Student: The site on this bacterial OmpH family outer membrane protein is helical and rich in glutamine and asparagine, with nonpolar patches between them. How does a minibinder satisfy all those amides while covering the greasy parts?

The target is: MKAHQMPRNLWTLMVALLFLPAAGAWAQTGGATAPSGPIKIAILNVRQAIVTTVEGKQASAQLQSQFATQQNDLQNMQKQIQDLQNRIANSHGTLSDDEQAKLQRQGELMTRQFQRKQDDLNEAVNAAQSDVIDNIGRKMLDVLDRYARENGYTVVFDTSAQGSPVVYGSSQIDITQEIIRLYDQAHPAKASGTAAPSGSAPAPAQPKAPAPGAQPSTTPKKTNP

The starting binder is: SEQKREIVDRLVSQYEKGVPGANYFFYLVGLLNDPDPIVQEKVRKFLKKHKGYTDEDIDQLIN

The predicted pose of the binder on its target:
Amino acid sequence: MKAHQMPRNLWTLMVALLFLPAAGAWAQTGGATAPSGPIKIAILNVRQAIVTTVEGKQASAQLQSQFATQQNDLQNMQKQIQDLQNRIANSHGTLSDDEQAKLQRQGELMTRQFQRKQDDLNEAVNAAQSDVIDNIGRKMLDVLDRYARENGYTVVFDTSAQGSPVVYGSSQIDITQEIIRLYDQAHPAKASGTAAPSGSAPAPAQPKAPAPGAQPSTTPKKTNP
Amino acid sequence: SEQKREIVDRLVSQYEKGVPGANYFFYLVGLLNDPDPIVQEKVRKFLKKHKGYTDEDIDQLIN
Repeated sequence: MKAHQMPRNLWTLMVALLFLPAAGAWAQTGGATAPSGPIKIAILNVRQAIVTTVEGKQASAQLQSQFATQQNDLQNMQKQIQDLQNRIANSHGTLSDDEQAKLQRQGELMTRQFQRKQDDLNEAVNAAQSDVIDNIGRKMLDVLDRYARENGYTVVFDTSAQGSPVVYGSSQIDITQEIIRLYDQAHPAKASGTAAPSGSAPAPAQPKAPAPGAQPSTTPKKTNP
Repeated sequence: SEQKREIVDRLVSQYEKGVPGANYFFYLVGLLNDPDPIVQEKVRKFLKKHKGYTDEDIDQLIN
């Protein structure tokens, strides 16, 4: 009855208390994390990010070059239509009725041709820019995914999306510039690639390793940028 | 150039009229670096009016 019942229990408690600190230390180290700690939120202007990347700026310049002649041709045609309309308007008493009717018919035909060419060009430009935006956007989401995981972000909101719910975001949570920087680091603007985020390595070669560069390299590279 | 100013005006007009396929956002961004400051300003006005850009956002698109 005695003490040994109590003391043994007390000793067990004491040993458990001593072990408890170790367990508590375990729990404290386990608390090593409040997992990622607090919820971490960012905002990203995806549209701004896509167009501000080096690849995005290069692609928009390439689109300008690709369609420049066709835009110029349409603009010249529009001027010719306007000049013809001005001649008709200013020809009271200087052109015969037959000559005015001929100019009006010519103007109508040119206007219809202009509208067809404009519609065709609009479709071509839209298709080309959508392909570029989709390609960069997909690669940008890969960059964002890595960045968000490495930095413990739980959600990132796109402020450029139509119907975006973001009414206010502090510049302190805006990761747009960092995503642009990381994108440009991962995808130096070289070729409009196709698929691959291959970036640069000449794939078939593969080996990048062989690439030579690697080592013998002699070339230390190039470089990079 | 004067012709490029007129091209931008035409493209903006098509967008404002709602012409199907007249979605030139990325194409027009390429003209922010045009050497003609009037072309730049026309594109800047479009982005601010129709795409919600600030001048700071647009300045980042210009090299």

Tutor: Its first helix runs along the target's polar stretch from Gln71 to Lys79, while its second brings aromatic rings to target Val51, Leu63 and Ile133. All structures and binding effects here are computer predictions, not measurements. We compare each variant with the best design so far, the reference.

Student: What does the binder edit Lys51Phe do?

Tutor: Predicted binding is improved, and this becomes the reference. The lysine has no lasting target contact, while the ring grazes target Arg47. Removing a positive charge near that arginine may matter more than such a light touch.

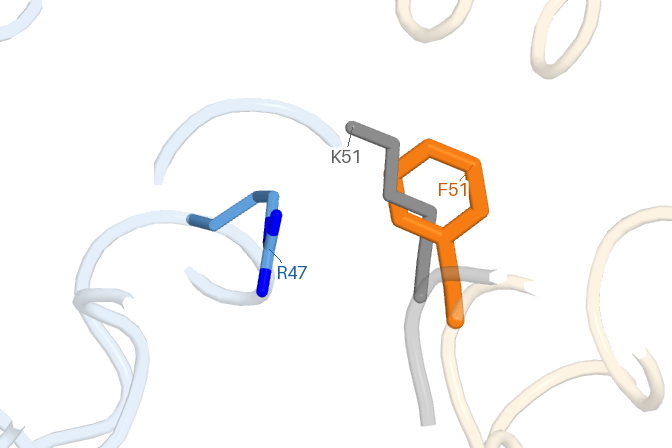
Lys51Phe beside target Arg47, with the old side chain gray, the new one orange and target residues blue. The close-ups each come from a single predicted structure, whose polar contacts are dashed; the text follows the consensus of the predictions, so the two can differ.

Student: And Phe26Ile, Tyr27Phe and Gly30Ala together?

Tutor: The variant outperforms in silico, so all three carry forward. Ile26 covers less than the ring, giving up target Val51 and Leu63, among others. Phe27 leaves target Val125 but meets Phe67 and Gln71. Ala30 trades glycine's backbone hydrogen bond to target Gln64 for contact with Ser60 and Gln64. Alanine also suits a helix, though no edit can be credited alone.

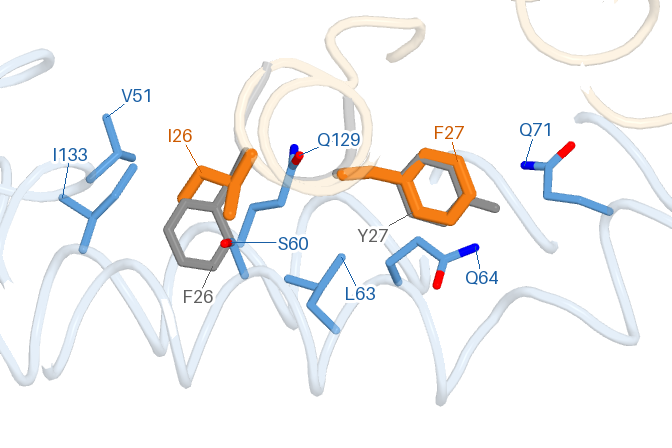
Phe26Ile and Tyr27Phe amid target Val51, Leu63, Gln71 and Ile133, with the old binder laid onto the new pose.

Student: What about Arg10Trp, Tyr53Phe and Ile58Val?

Tutor: Predicted binding is greatly reduced. Arg10's hydrogen bonds to target Gln71 and Gln75 disappear, and Trp10 lies against target Asn122. The pose shifts, and binder Gln3 loses its bonds to target Asn72 and Asn76. Phe53 meets target Gln48 and Val51, while position 58 has no stable contact either way. The displaced first helix may be the cost.

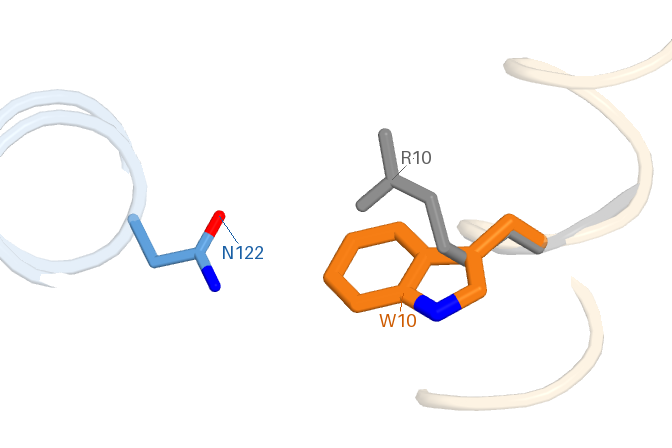
Arg10Trp near target Asn122, with the old binder laid onto the new pose.

Student: How do Gln3His, Ile7Asn, Ile26Met and Leu31Thr fare?

Tutor: That variant is less likely to bind, by the model. Met26 reaches more of the target's nonpolar patch, and Asn7 and Thr31 hydrogen-bond to target Asn72 and Gln64. But His3 lacks the bond to target Asn76, and the new polar bonds may not repay the loss of hydrophobic side chains.

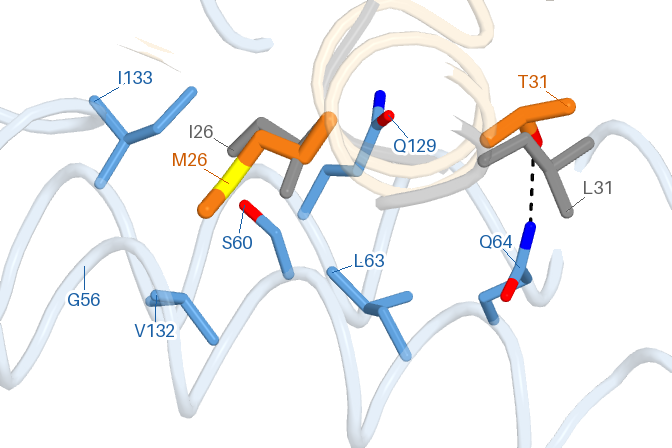
Ile26Met and Leu31Thr among target Ser60, Leu63, Gln64 and Ile133.

Student: Take Glu6Trp, Val19Leu, Tyr53Phe and Leu61Ile.

Tutor: They underperform badly in silico. Trp6 holds nothing in place of Glu6's salt bridge to target Lys79, and binder Gln3 again loses its hydrogen bonds. Leu19 drops a faint touch with target Asn122, Phe53 meets target Gln48, and Ile61 keeps target Val51 and Thr52. The lost polar links are the likeliest cause.

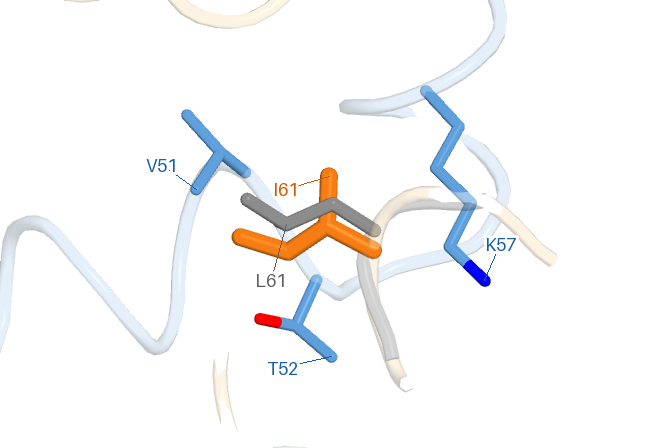
Leu61Ile beside target Val51, Thr52 and Lys57.

Student: What happens with Ile7Thr, Phe27Tyr, Tyr53Phe and Gln60Leu?

Tutor: Predicted binding is essentially unchanged, and the reference stays. Tyr27 keeps the phenylalanine's contacts, suggesting the ring matters more than the hydroxyl. Thr7 loses target Asn72 but bonds to Gln75 through its backbone, Phe53 rests against target Gln48, and Leu60 gives up a bond to target Gln177.

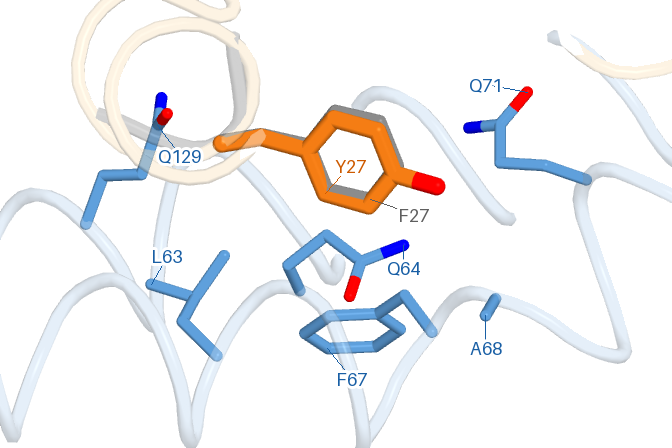
Phe27Tyr among target Leu63, Gln64, Phe67 and Gln71.

Student: And Arg10Ile, Val29Met and Glu56Tyr?

Tutor: By the model, this variant is far less likely to bind, and it cannot be placed reliably. Isoleucine cannot reproduce Arg10's bonds to target Gln71 and Gln75, which may contribute. In the reference, Val29 only brushes target Val51 and Glu56 has no regular partner.

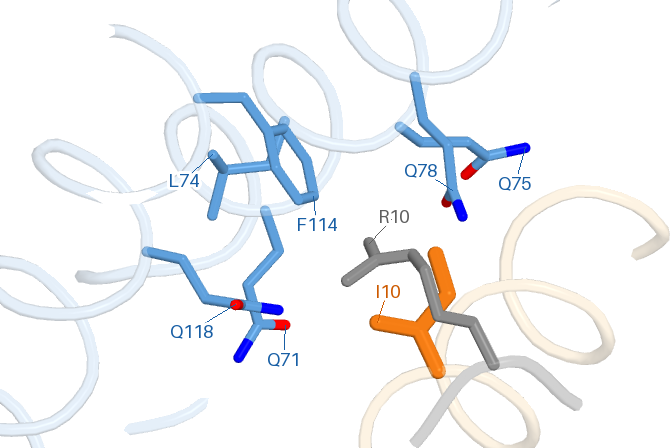
Arg10Ile with target Gln71, Leu74, Gln75 and Gln118.

Student: Suppose we combine Ile7Val, Arg10Gln, Val29Ser and Ala30Gln.

Tutor: Predicted binding is sharply reduced, with no dependable pose. The first three edits shorten side chains near target Gln71, Gln75 and Val51, while Gln30 adds bulk where alanine sits against target Ser60 and Gln64. Lost contact or crowding could be responsible.

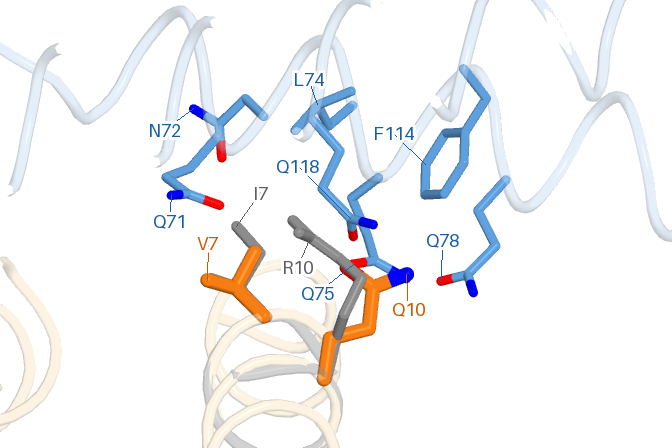
Arg10Gln and Ile7Val near target Gln71, Asn72 and Gln75, with the variant laid onto the reference pose.

Student: What comes of Tyr24Glu, Ile26Phe and Asp57Gln?

Tutor: The combination underperforms in silico. Tyr24 both hydrogen-bonds to and lies against target Asn122, whereas Glu24 abandons it for target Gln71. Phe26 gains target Val51 and Leu63, but binder Phe27 loses Leu63 and its backbone bond to Gln129. Gln57 keeps the bond to target Gln48. Losing the tyrosine plausibly outweighs the gains.

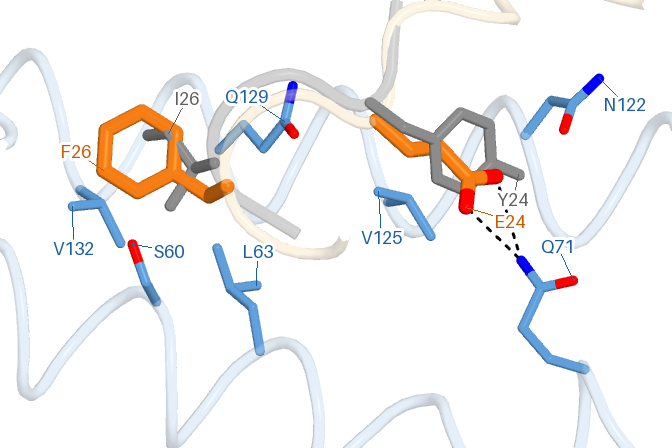
Ile26Phe and Tyr24Glu with target Leu63, Gln71, Asn122 and Val125.

Student: How about Gln3Arg, Glu6Ile, Tyr24Leu and Phe25Asn?

Tutor: Predicted binding is heavily reduced, and the placement is uncertain. The edits remove the side chains engaging target Asn76, Lys79 and Asn122, plus the ring against target Arg47 and Val51. Any of those losses could matter.

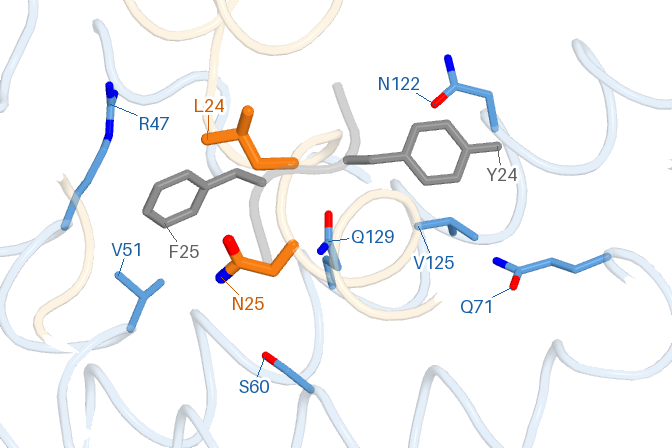
Tyr24Leu and Phe25Asn near target Arg47, Val51, Asn122 and Val125.

Student: And Arg10Trp, Ile26Phe, Phe51Ile and Tyr53Phe?

Tutor: This variant is more likely to bind, by the model, and becomes the reference. Trp10 gives up arginine's bonds but now lies against target Gln78 and Phe114 and hydrogen-bonds to Gln118, while binder Gln14 loses its bonds to Gln118 and Asn122. Phe26 adds target Ile50 and Val51, Phe53 and binder Val29 also settle against Val51, and Ile51 stays against target Arg47. Trp10, Phe26 and Phe53 each appeared in weaker variants, so their value seems to depend on their company.

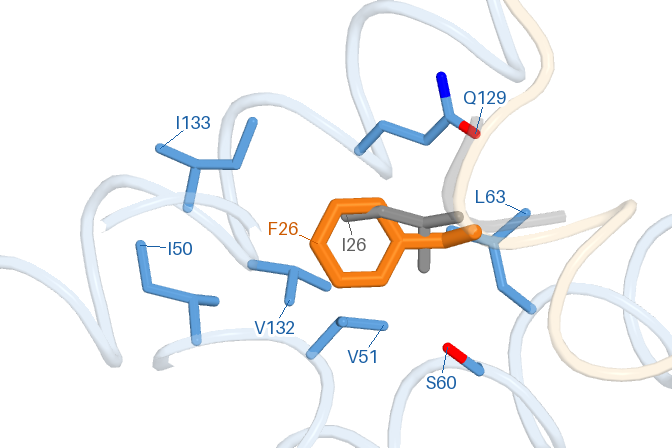
Ile26Phe amid target Ile50, Val51, Val132 and Ile133.

Student: What do Gln3Met, Phe25His and Val29Arg give?

Tutor: A variant that underperforms severely in silico, with no trustworthy pose. Methionine cannot replace Gln3's side-chain hydrogen bonds. The other edits put polar or charged groups by target Val51, near the positive Arg47, probably a poor match.

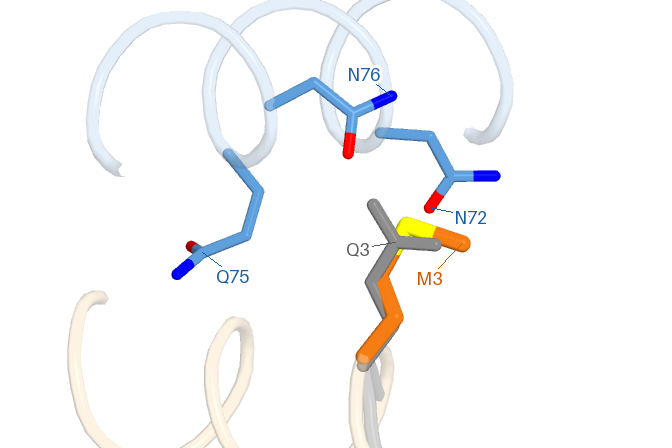
Gln3Met near target Asn72, Gln75 and Asn76, with the variant laid onto the reference pose.

Student: Consider Glu6Pro, Phe26Leu and Ala30Gln.

Tutor: Predicted binding is much reduced, and no clear pose emerges. Proline removes the salt bridge to target Lys79 and may disrupt the helix. Leu26 offers the target's nonpolar patch less surface, and Gln30 may again crowd target Ser60 and Gln64.

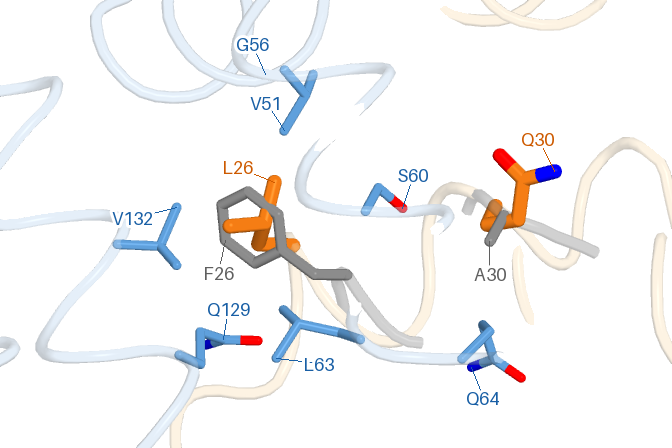
Phe26Leu and Ala30Gln with target Val51, Ser60, Gln64 and Val132.

Student: What of Glu6Leu, Phe26Trp and Phe27Tyr?

Tutor: The model makes this variant far less likely to bind and leaves its position unresolved. Leucine cannot pair with target Lys79, and tryptophan may be too bulky between target Ser60 and Ile133. Tyr27 was tolerated earlier, so it is a weaker suspect.

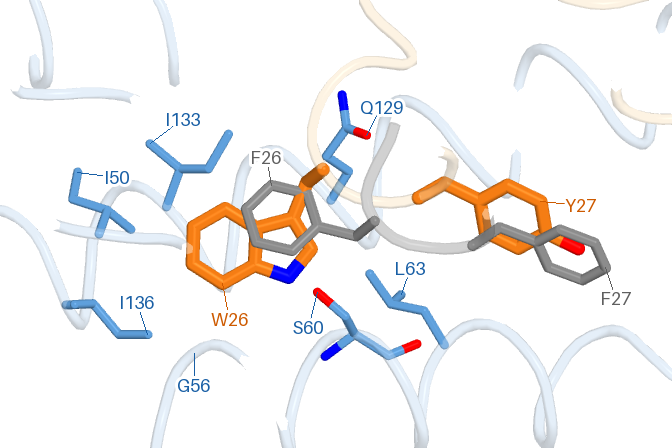
Phe26Trp and Phe27Tyr among target Ile50, Ser60, Leu63 and Ile133.

Student: And Glu6Gln alone?

Tutor: Predicted binding is greatly reduced. Glutamine is similar in size but neutral, and the salt bridge to target Lys79 vanishes. The pose shifts, and binder Gln3 loses target Asn72 and Asn76. This isolated edit suggests the charge anchors the first helix, which fits every other replacement of Glu6.

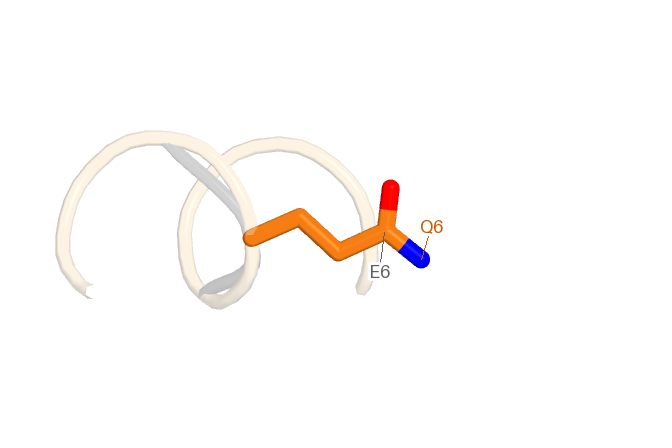
Glu6Gln, with the old binder laid onto the new pose and no target residue close enough to draw.

Student: Which design comes out best?

Tutor: The one carrying Arg10Trp, Tyr27Phe, Gly30Ala, Lys51Ile and Tyr53Phe relative to the start, which it far outperforms in silico, with a confidently predicted interface.

Its sequence is: SEQKREIVDWLVSQYEKGVPGANYFFFLVALLNDPDPIVQEKVRKFLKKHIGFTDEDIDQLIN

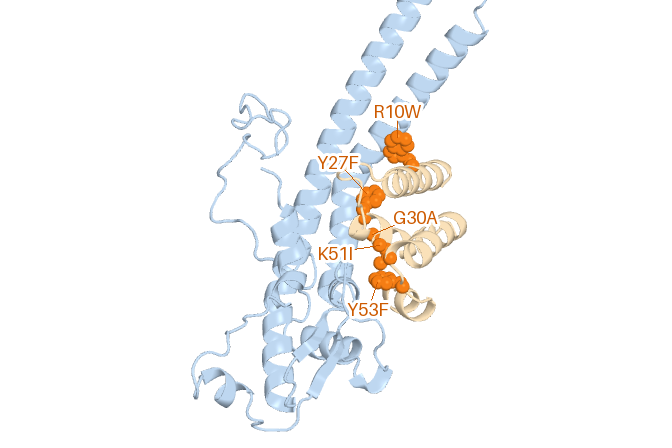
The final complex, with the target pale blue, the binder pale orange and side chains that differ from the start as orange spheres.

Student: So what does this target want?

Tutor: The predictions favor a nonpolar core held between polar anchors. The clearest anchor is binder Glu6 paired with target Lys79, supported by binder Gln3 bonding to target Asn72 and Asn76. Binder position 10 seems to suit a large hydrogen-bond donor, either arginine or, in the right setting, tryptophan against target Phe114.

In the core, the predictions favor binder Tyr24 at target Asn122, Phe25 at target Arg47 and Val51, phenylalanine or isoleucine at 26 by target Val132 and Ile133, and a ring at 27 by target Leu63 and Phe67. They also favor a small residue at binder position 30 and a nonpolar one at 51.

Above all, they argue against removing Glu6's charge. On the weaker evidence of combined edits, they also disfavor polar replacements at binder positions 25 and 29, extra bulk at 30, and losing the ring at 24.